Interviewer: The target is a DUF4253 domain-containing protein from Cyanophyceae: MTPLRNSAILKASSGSSPNRDRPMPTAHTPAKFAPLYEQQTEAPNFDLETDDIVAKLQAWDEQYGVEIQDVENDALTVMFQTLPEELESLAADIYEFCPDVIDQHFGCFDSIVEDLAPADMSPELAELIAGVDFTNEEFGMTLLIKSLQINKGVGLWWD

The starting binder is a nanobody: EVQLVESGGGLVQAGDSLRLSCTASGRTSIIFLMAWFRQAPGKEREFVSVIRRRGHFTDYADSVRGRFSISADSAKNTVYLQMNSLKPEDTAVYYCAVAAYFNYLSGNYERTIDHWGQGTQVTVSS

Predicted starting complex, target first:
């Protein structure tokens, strides 16, 4: 099974003619995503090549405005300049793109909360989990949405 | 409950190197970040370095960048701080710390820490 077989939707500018005299679009630039090519950021076990990741970030950049930081060969941090009013669609898109954000992080928080005494919880953890029903199977998605509201960003990695 | 055991502290001379270790045990599934902080006499505790358990994220305080290196052995739940070119100003108690959650907009890693080790003394004589 080859998920993301349609990675041909990438339109990276590599191999393009020089852009003398042509007005530059303001929506995004290949230069801001150059660190992903320098680091060869990719997720082979998820069928994501560097171009697939850049294509996704370009789409988010057009919709929300993004800045990236902490780029590694299997990870990066994405900061959103604006967030949609309905975060559920963005959160679902993030999960589909990078399942470990929930599967190896937010989806594990029921165990985390069980293991920490309330006096040991950081203020930021306490804010995140406030009011969350951990018996709800979708608590990981709820936490991702709350984290997006608080942080305007997300750390992505592929194991 | 998670437990953190630091080791590797000691007395050294300026210019020397030391390697600190911190091994986590118990319910280590709660560990998303592992970090080092330090507190010098008469000063507030300050951030030194952090590493994320998953992926390759690392960060450093400006005062140690280029001299200190953080690394991890995930199989042993151990984080290391390699401290090179030590200065008298690096004299402090060094604390291992862990967090279950990372706030990407916070400029203050200390606010994310859920559990602290007991600390290990590093003394750098001139």
């Amino acid at each position: 099974m080859t998920p993301l077989r349609n990675s041909a939707i990438l339109k990276a500018s590599s191999g393009s003619s020089p852009n003398r005299d042509r007005p530059m679009p303001t929506a995004h630039t290949p230069a801001k995503f150059a660190p992903l090519y320098e680091q060869q950021t990719e997720a082979p076990n998820f069928d994501l090549e560097t171009d697939d990741i850049v294509a996704k970030l370009q789409a988010w950049d057009e919709q929300y405005g993004v800045e990236i930081q902490d780029v590694e060969n299997d990870a990066l941090t994405v900061m959103f300049q604006t967030l949609p009013e309905e975060l559920e669609s963005l959160a679902a898109d993030i999960y589909e793109f990078c399942p470990d954000v929930i599967d190896q992080h937010f989806g594990c928080f029921d165990s985390i909360v069980e293991d920490l005494a309330p006096a040991d919880m950081s203020p930021e953890l306490a804010e995140l989990i406030a009011g969350v029903d951990f018996t709800n199977e979708e608590f990981g998605m709820t936490l991702l949405i709350k984290s997006l509201q608080i942080n305007k960003g997300v750390g992505l990695w592929w194991d | 409950e998670v437990q953190l055991v630091e080791s590797g502290g000691g007395l050294v001379q300026a210019g020397d190197s030391l390697r600190l270790s911190c091994t986590a045990s118990g319910r280590t599934s709660i560990i998303f970040l592992m970090a080092w902080f330090r507190q010098a006499p008469g000063k507030e505790r300050e951030f030194v370095s952090v590493i994320r358990r998953r992926g390759h994220f690392t960060d450093y305080a400006d005062s140690v960048r280029g001299r200190f290196s953080i690394s991890a052995d995930s199989a042993k739940n151990t984080v290391y701080l390699q401290m090179n070119s030590l200065k008298p100003e690096d004299t402090a108690v060094y604390y291992c710390a862990v967090a279950a959650y990372f706030n990407y907009l916070s400029g203050n890693y200390e606010r994310t820490i859920d559990h602290w080790g007991q600390g290990t003394q590093v003394t750098v004589s001139s």

With each chain numbered sequentially, rather than by an antibody convention, where do they meet?

Designer: The site spans target helices, strands and connecting loops. On the helical side, the binder's CDR3 loop sets Tyr101 among the target's Phe106, Phe109, Leu125 and Leu128, with hydrogen bonds to Ser147 and Asn151. CDR3 also reaches target Ser122, Glu124 and the strands. CDR1 lies against target Ile112 and Asp115, and CDR2 near target Asp70 and Trp157. All structures and outcomes here are computed rather than measured, with binding predicted from a model's score for the interface.

Interviewer: What happens on changing the binder's asparagine 103 to threonine?

Designer: Predicted binding is essentially unchanged, so the starting design remains our baseline, the best so far. This CDR3 residue loses its hydrogen bond to target Glu124, and threonine finds no steady partner. New contacts elsewhere, with target Trp157 and Gln69, may compensate.

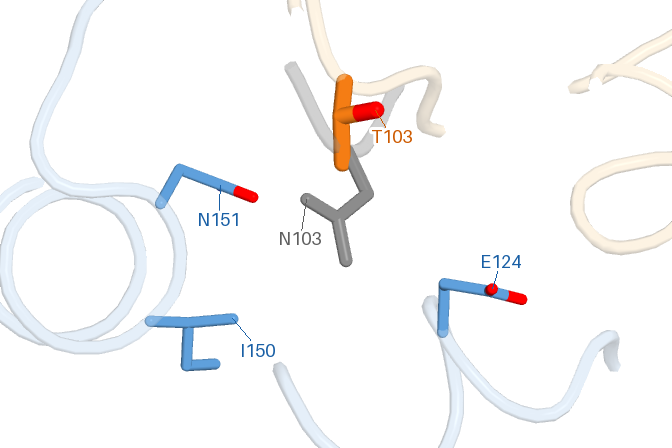
Asparagine 103 (gray) to threonine (orange), with target Glu124, Ile150 and Asn151 in blue. Each close-up shows one of several predicted models, with close polar atoms joined by dashes; the text goes by what most predictions agree on, which may be fewer bonds.

Interviewer: And aspartate 114 to threonine, also in CDR3?

Designer: That mutant is a poorer predicted binder. Aspartate hydrogen-bonds to the backbone and side chain of target Ser122. Threonine still touches target Leu116 but loses those bonds, suggesting that the carboxylate is a useful acceptor for this loop.

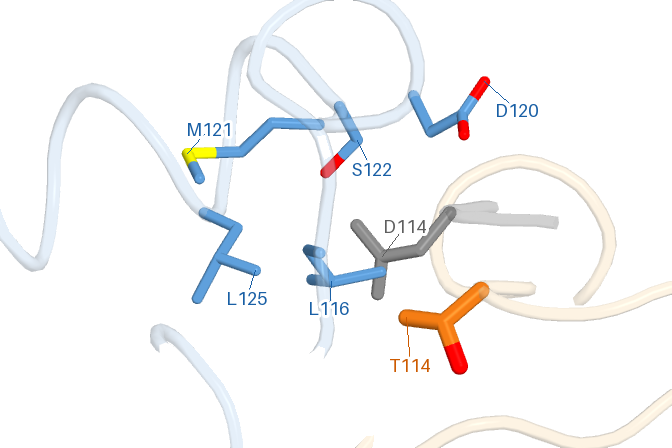
Aspartate 114 to threonine, beside target Leu116 and Ser122.

Interviewer: What about alanine 100 to serine?

Designer: It is predicted to weaken binding. Either CDR3 residue rests against target Ile112, a greasy neighbor that offers a hydroxyl no partner. Binder Asn103 also loses its bond to target Glu124, so the cause may be partly indirect.

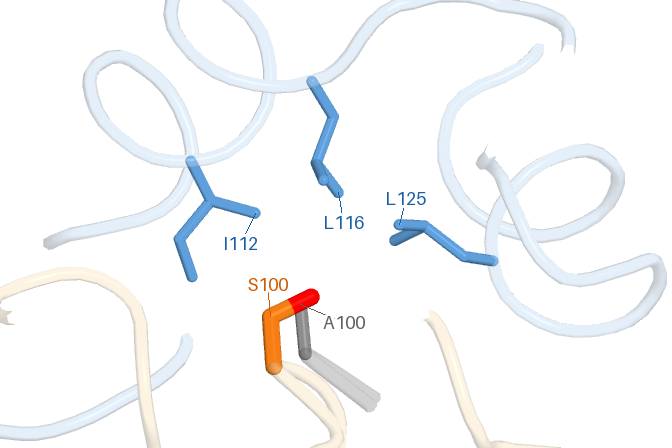
Alanine 100 to serine, near target Ile112, Leu116 and Leu125.

Interviewer: Suppose we combine phenylalanine 32 to valine, glycine 55 to aspartate, leucine 105 to lysine and aspartate 114 to leucine?

Designer: The result is a large predicted loss, with no reliable placement of the binder. In the baseline, CDR1's Phe32 touches target His105 and Trp157, CDR2's Gly55 grazes target Asp74, and CDR3's Leu105 meets target Met79. The new charges may suit those surroundings poorly, and leucine's side chain cannot hydrogen-bond to target Ser122, but no single mutation can be blamed.

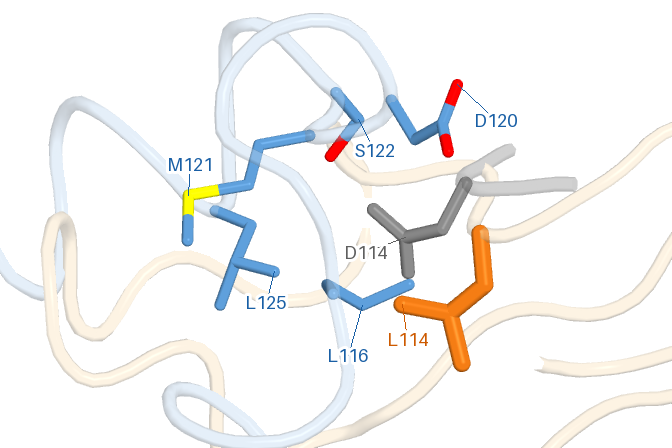
Aspartate 114 to leucine, overlaid on the baseline pose near target Leu116 and Ser122.

Interviewer: How about glycine 55 to tyrosine, phenylalanine 57 to tyrosine, tyrosine 101 to histidine and aspartate 114 to serine?

Designer: This mutant is far inferior by the score, and its pose is uncertain. Histidine may fill Tyr101's hydrophobic niche poorly, serine removes the carboxylate facing target Ser122, and the tyrosines add bulk to CDR2. Their effects cannot be separated.

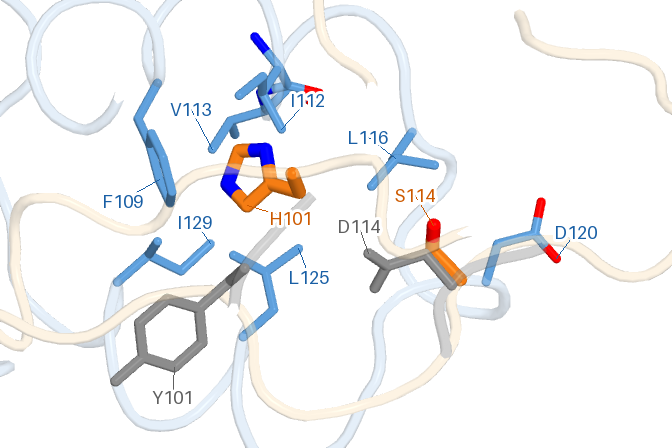
Tyrosine 101 to histidine and aspartate 114 to serine, overlaid on the baseline pose near target Phe109, Leu116 and Leu125.

Interviewer: And arginine 27 to lysine, tyrosine 104 to threonine, threonine 112 to tyrosine and aspartate 114 to lysine?

Designer: Together they are predicted to weaken binding sharply, leaving no trustworthy pose. In the baseline, Arg27 pairs with target Asp115, Thr112 and Asp114 bond to target Ser122, and Tyr104 lies across the target strands, hydrogen-bonding to Gly155's backbone. Losing that ring or reversing the charge at binder position 114 could each contribute.

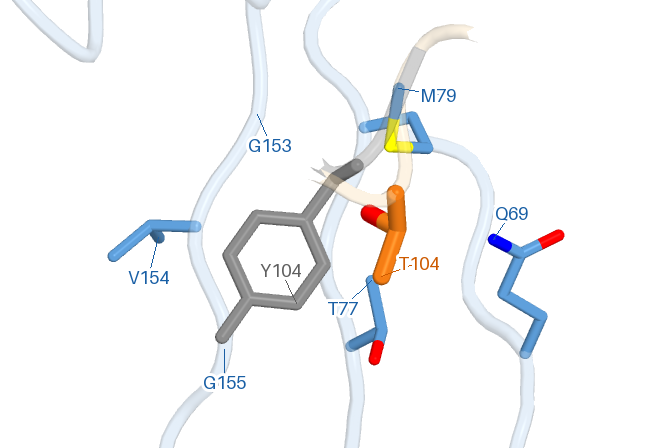
Tyrosine 104 to threonine, overlaid on the baseline pose by target Thr77, Val154 and Gly155.

Interviewer: What does arginine 111 to isoleucine do alone?

Designer: It makes a far poorer predicted binder. This CDR3 arginine lies against target Glu124 and forms a salt bridge with it, which isoleucine cannot do. The mutant has no dependable pose, so I infer that the charge pair helps anchor the loop.

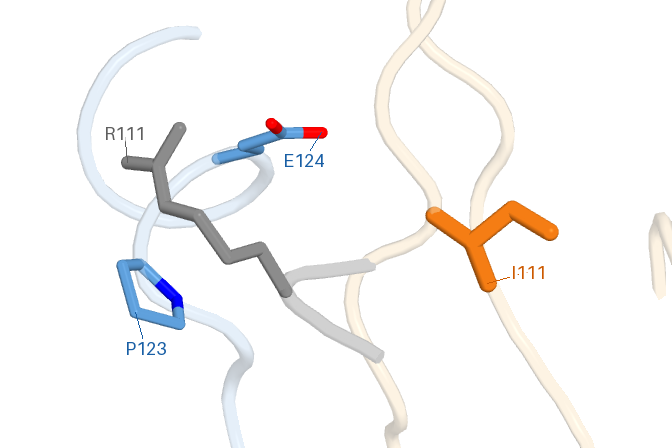
Arginine 111 to isoleucine, overlaid on the baseline pose beside target Pro123 and Glu124.

Interviewer: Take phenylalanine 57 to leucine, alanine 100 to tyrosine, phenylalanine 102 to tyrosine and threonine 112 to phenylalanine. What follows?

Designer: A predicted gain, and this mutant becomes the baseline. Tyr100 reaches target Leu116 as well as Ile112, plausibly covering more hydrophobic surface. Phe112 keeps the backbone bond to target Ser122 and adds contact with Glu124. Leu57 still touches target Asp70, while position 102, formerly brushing target Asn151, has no steady contact. The credit belongs to the set.

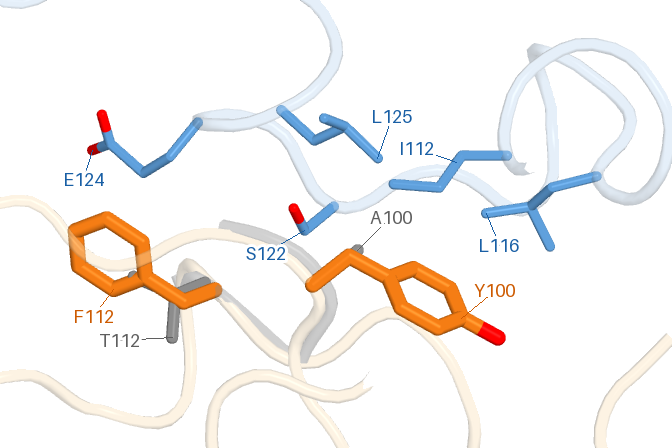
Alanine 100 to tyrosine and threonine 112 to phenylalanine, with target Ile112, Leu116, Ser122 and Glu124.

Interviewer: From there, what about phenylalanine 112 to isoleucine?

Designer: It is inferior by the score, so phenylalanine stays. Isoleucine still touches target Glu124, but the backbone hydrogen bond to target Ser122 disappears. The side chain may influence how well the binder's main chain sits here.

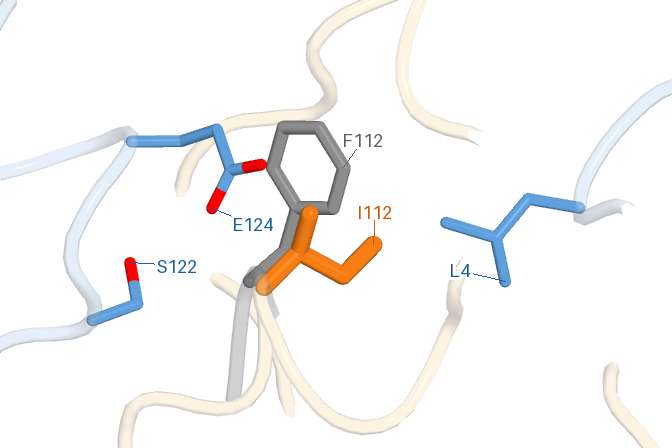
Phenylalanine 112 to isoleucine, near target Ser122 and Glu124.

Interviewer: And leucine 57 to alanine, in CDR2?

Designer: That is predicted to strengthen binding, and it is carried forward. Alanine keeps the contact with target Asp70 and gains a backbone hydrogen bond to target Glu72, while binder Arg52 forms a salt bridge with that same aspartate. Less hydrophobic bulk may let the loop settle against this acidic patch.

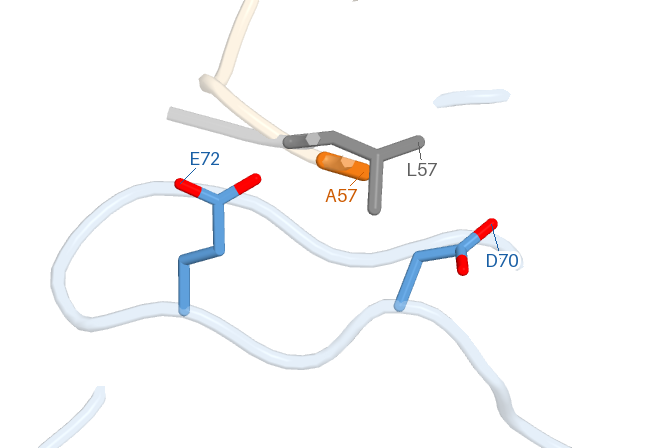
Leucine 57 to alanine, beside target Asp70 and Glu72.

Interviewer: How does aspartate 114 to glutamate fare?

Designer: It is about level by the score, and the baseline keeps aspartate. Glutamate preserves the hydrogen bonds to target Ser122 while trading contact with target Leu116 for Met121. The extra length seems tolerable when the carboxylate remains.

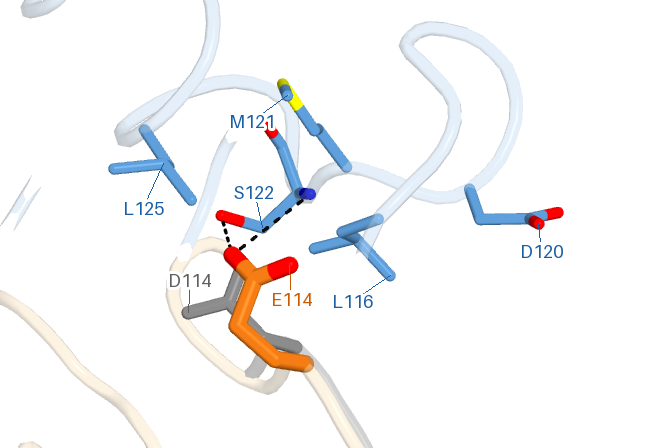
Aspartate 114 to glutamate, with target Leu116, Met121 and Ser122.

Interviewer: What about phenylalanine 112 to serine?

Designer: This is a far better predicted binder, and the new baseline. Serine retains the backbone bond to target Ser122 and the contact with Glu124. Nearby, binder Tyr101 gains packing against target Ser147, and binder Asn103 against target Glu124. A small polar residue may suit this polar spot, though the contacts do not explain so large a gain.

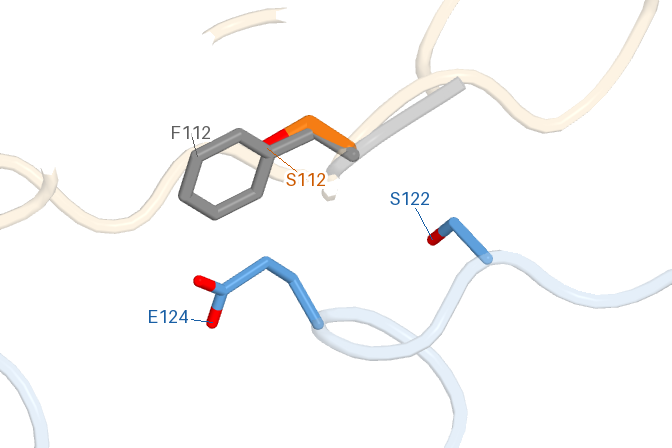
Phenylalanine 112 to serine, beside target Ser122 and Glu124.

Interviewer: And arginine 52 to alanine?

Designer: Predicted binding hardly moves, so arginine stays. Alanine gives up the salt bridge to target Asp70 and a hydrogen bond to target Thr77. Those CDR2 contacts apparently add little overall, perhaps because polar groups must shed water to pair.

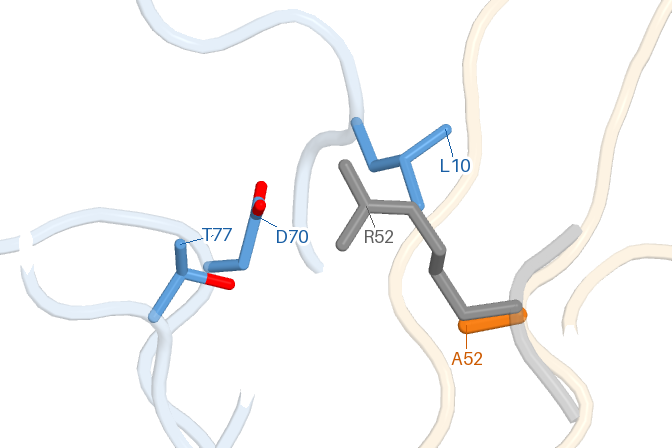
Arginine 52 to alanine, near target Asp70 and Thr77.

Interviewer: In CDR1, what does arginine 27 to serine do?

Designer: The mutant is comparable by the score and is not kept. Arginine touches target Ser111 and pairs with target Asp115, which serine only grazes. This salt bridge also looks dispensable.

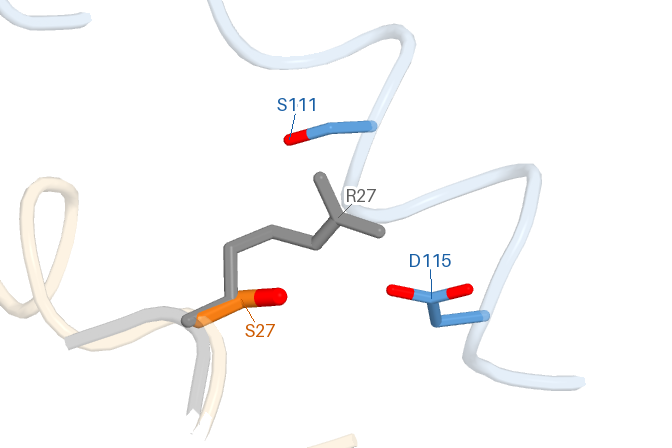
Arginine 27 to serine, with target Ser111 and Asp115.

Interviewer: What about aspartate 114 to histidine?

Designer: That brings a large predicted loss. Histidine still hydrogen-bonds to the side chain of target Ser122, but no longer to its backbone. Binder Asn103 and Arg111 also lose hydrogen bonds to target Glu124, suggesting that replacing the carboxylate with a ring unsettles other parts of CDR3.

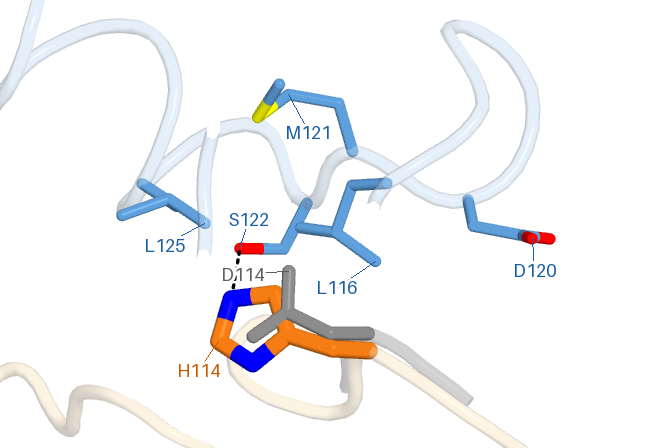
Aspartate 114 to histidine, near target Ser122 and Leu125.

Interviewer: And serine 106 to threonine?

Designer: There is no clear predicted change, and serine remains. Threonine makes a hydrogen bond to target Glu124, which this CDR3 serine only skims in the baseline. That glutamate already has binder partners, so another may add little.

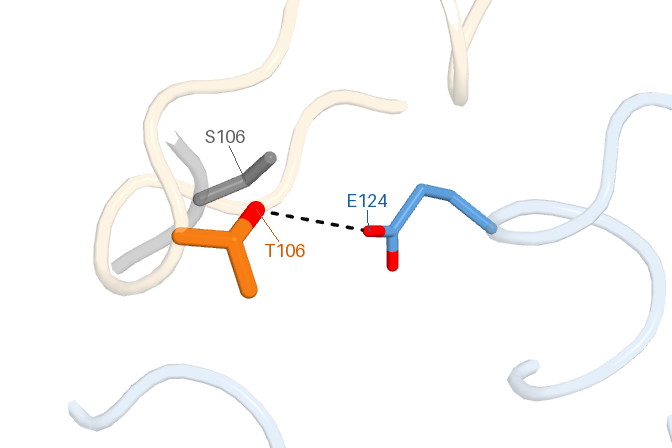
Serine 106 to threonine, beside target Glu124.

Interviewer: How does arginine 54 to phenylalanine compare?

Designer: It roughly ties by the score, so the baseline stands. Phenylalanine loses this CDR2 residue's hydrogen bond to the backbone of target Gln104 but still rests on target Trp157. Packing against that ring may be enough.

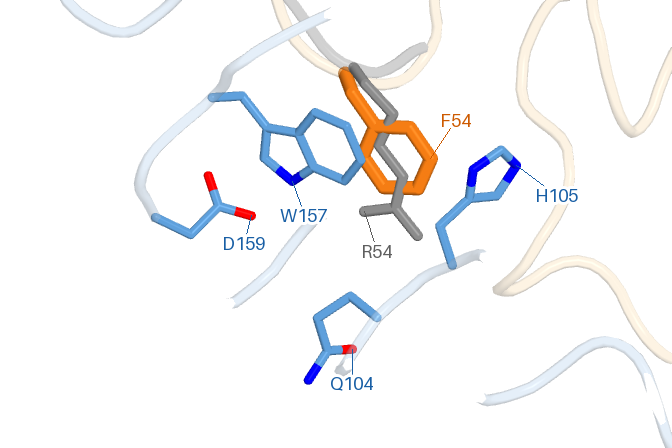
Arginine 54 to phenylalanine, with target Gln104 and Trp157.

Interviewer: Which design comes out best overall?

Designer: The one carrying phenylalanine 57 to alanine, alanine 100 to tyrosine, phenylalanine 102 to tyrosine and threonine 112 to serine. It is a far better predicted binder than the start, with a confidently modelled interface.

Its sequence is: EVQLVESGGGLVQAGDSLRLSCTASGRTSIIFLMAWFRQAPGKEREFVSVIRRRGHATDYADSVRGRFSISADSAKNTVYLQMNSLKPEDTAVYYCAVAYYYNYLSGNYERSIDHWGQGTQVTVSS

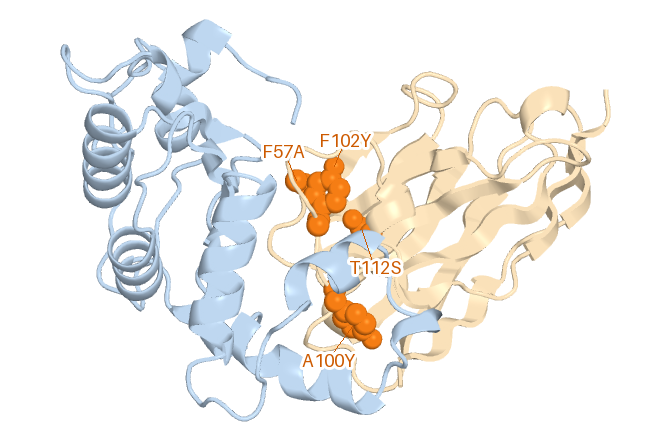
The final complex, with the target pale blue, the binder pale orange and side chains that differ from the start as orange spheres.

Interviewer: So what does this target want from a binder?

Designer: The predictions favor a CDR3 anchored on target Ser122 and Glu124. On the binder, that means arginine at 111 for the salt bridge, a small serine at 112, and aspartate or glutamate at 114 to accept hydrogen bonds. In CDR2, they favor alanine over leucine at 57, beside the target's acidic patch.

The modelled interface also uses binder Tyr100 and Tyr101 on the hydrophobic helical face, and Tyr104 and Leu105 on the strands. These aromatic and hydrophobic side chains look worth keeping, although the evidence comes only from contacts and combined mutations. Binder positions 27, 52, 54, 103 and 106 each tolerate the single replacement tried, so a visible salt bridge or hydrogen bond need not matter much.

The predictions disfavor serine at binder position 100, isoleucine at 111 or 112, and giving up the carboxylate at 114.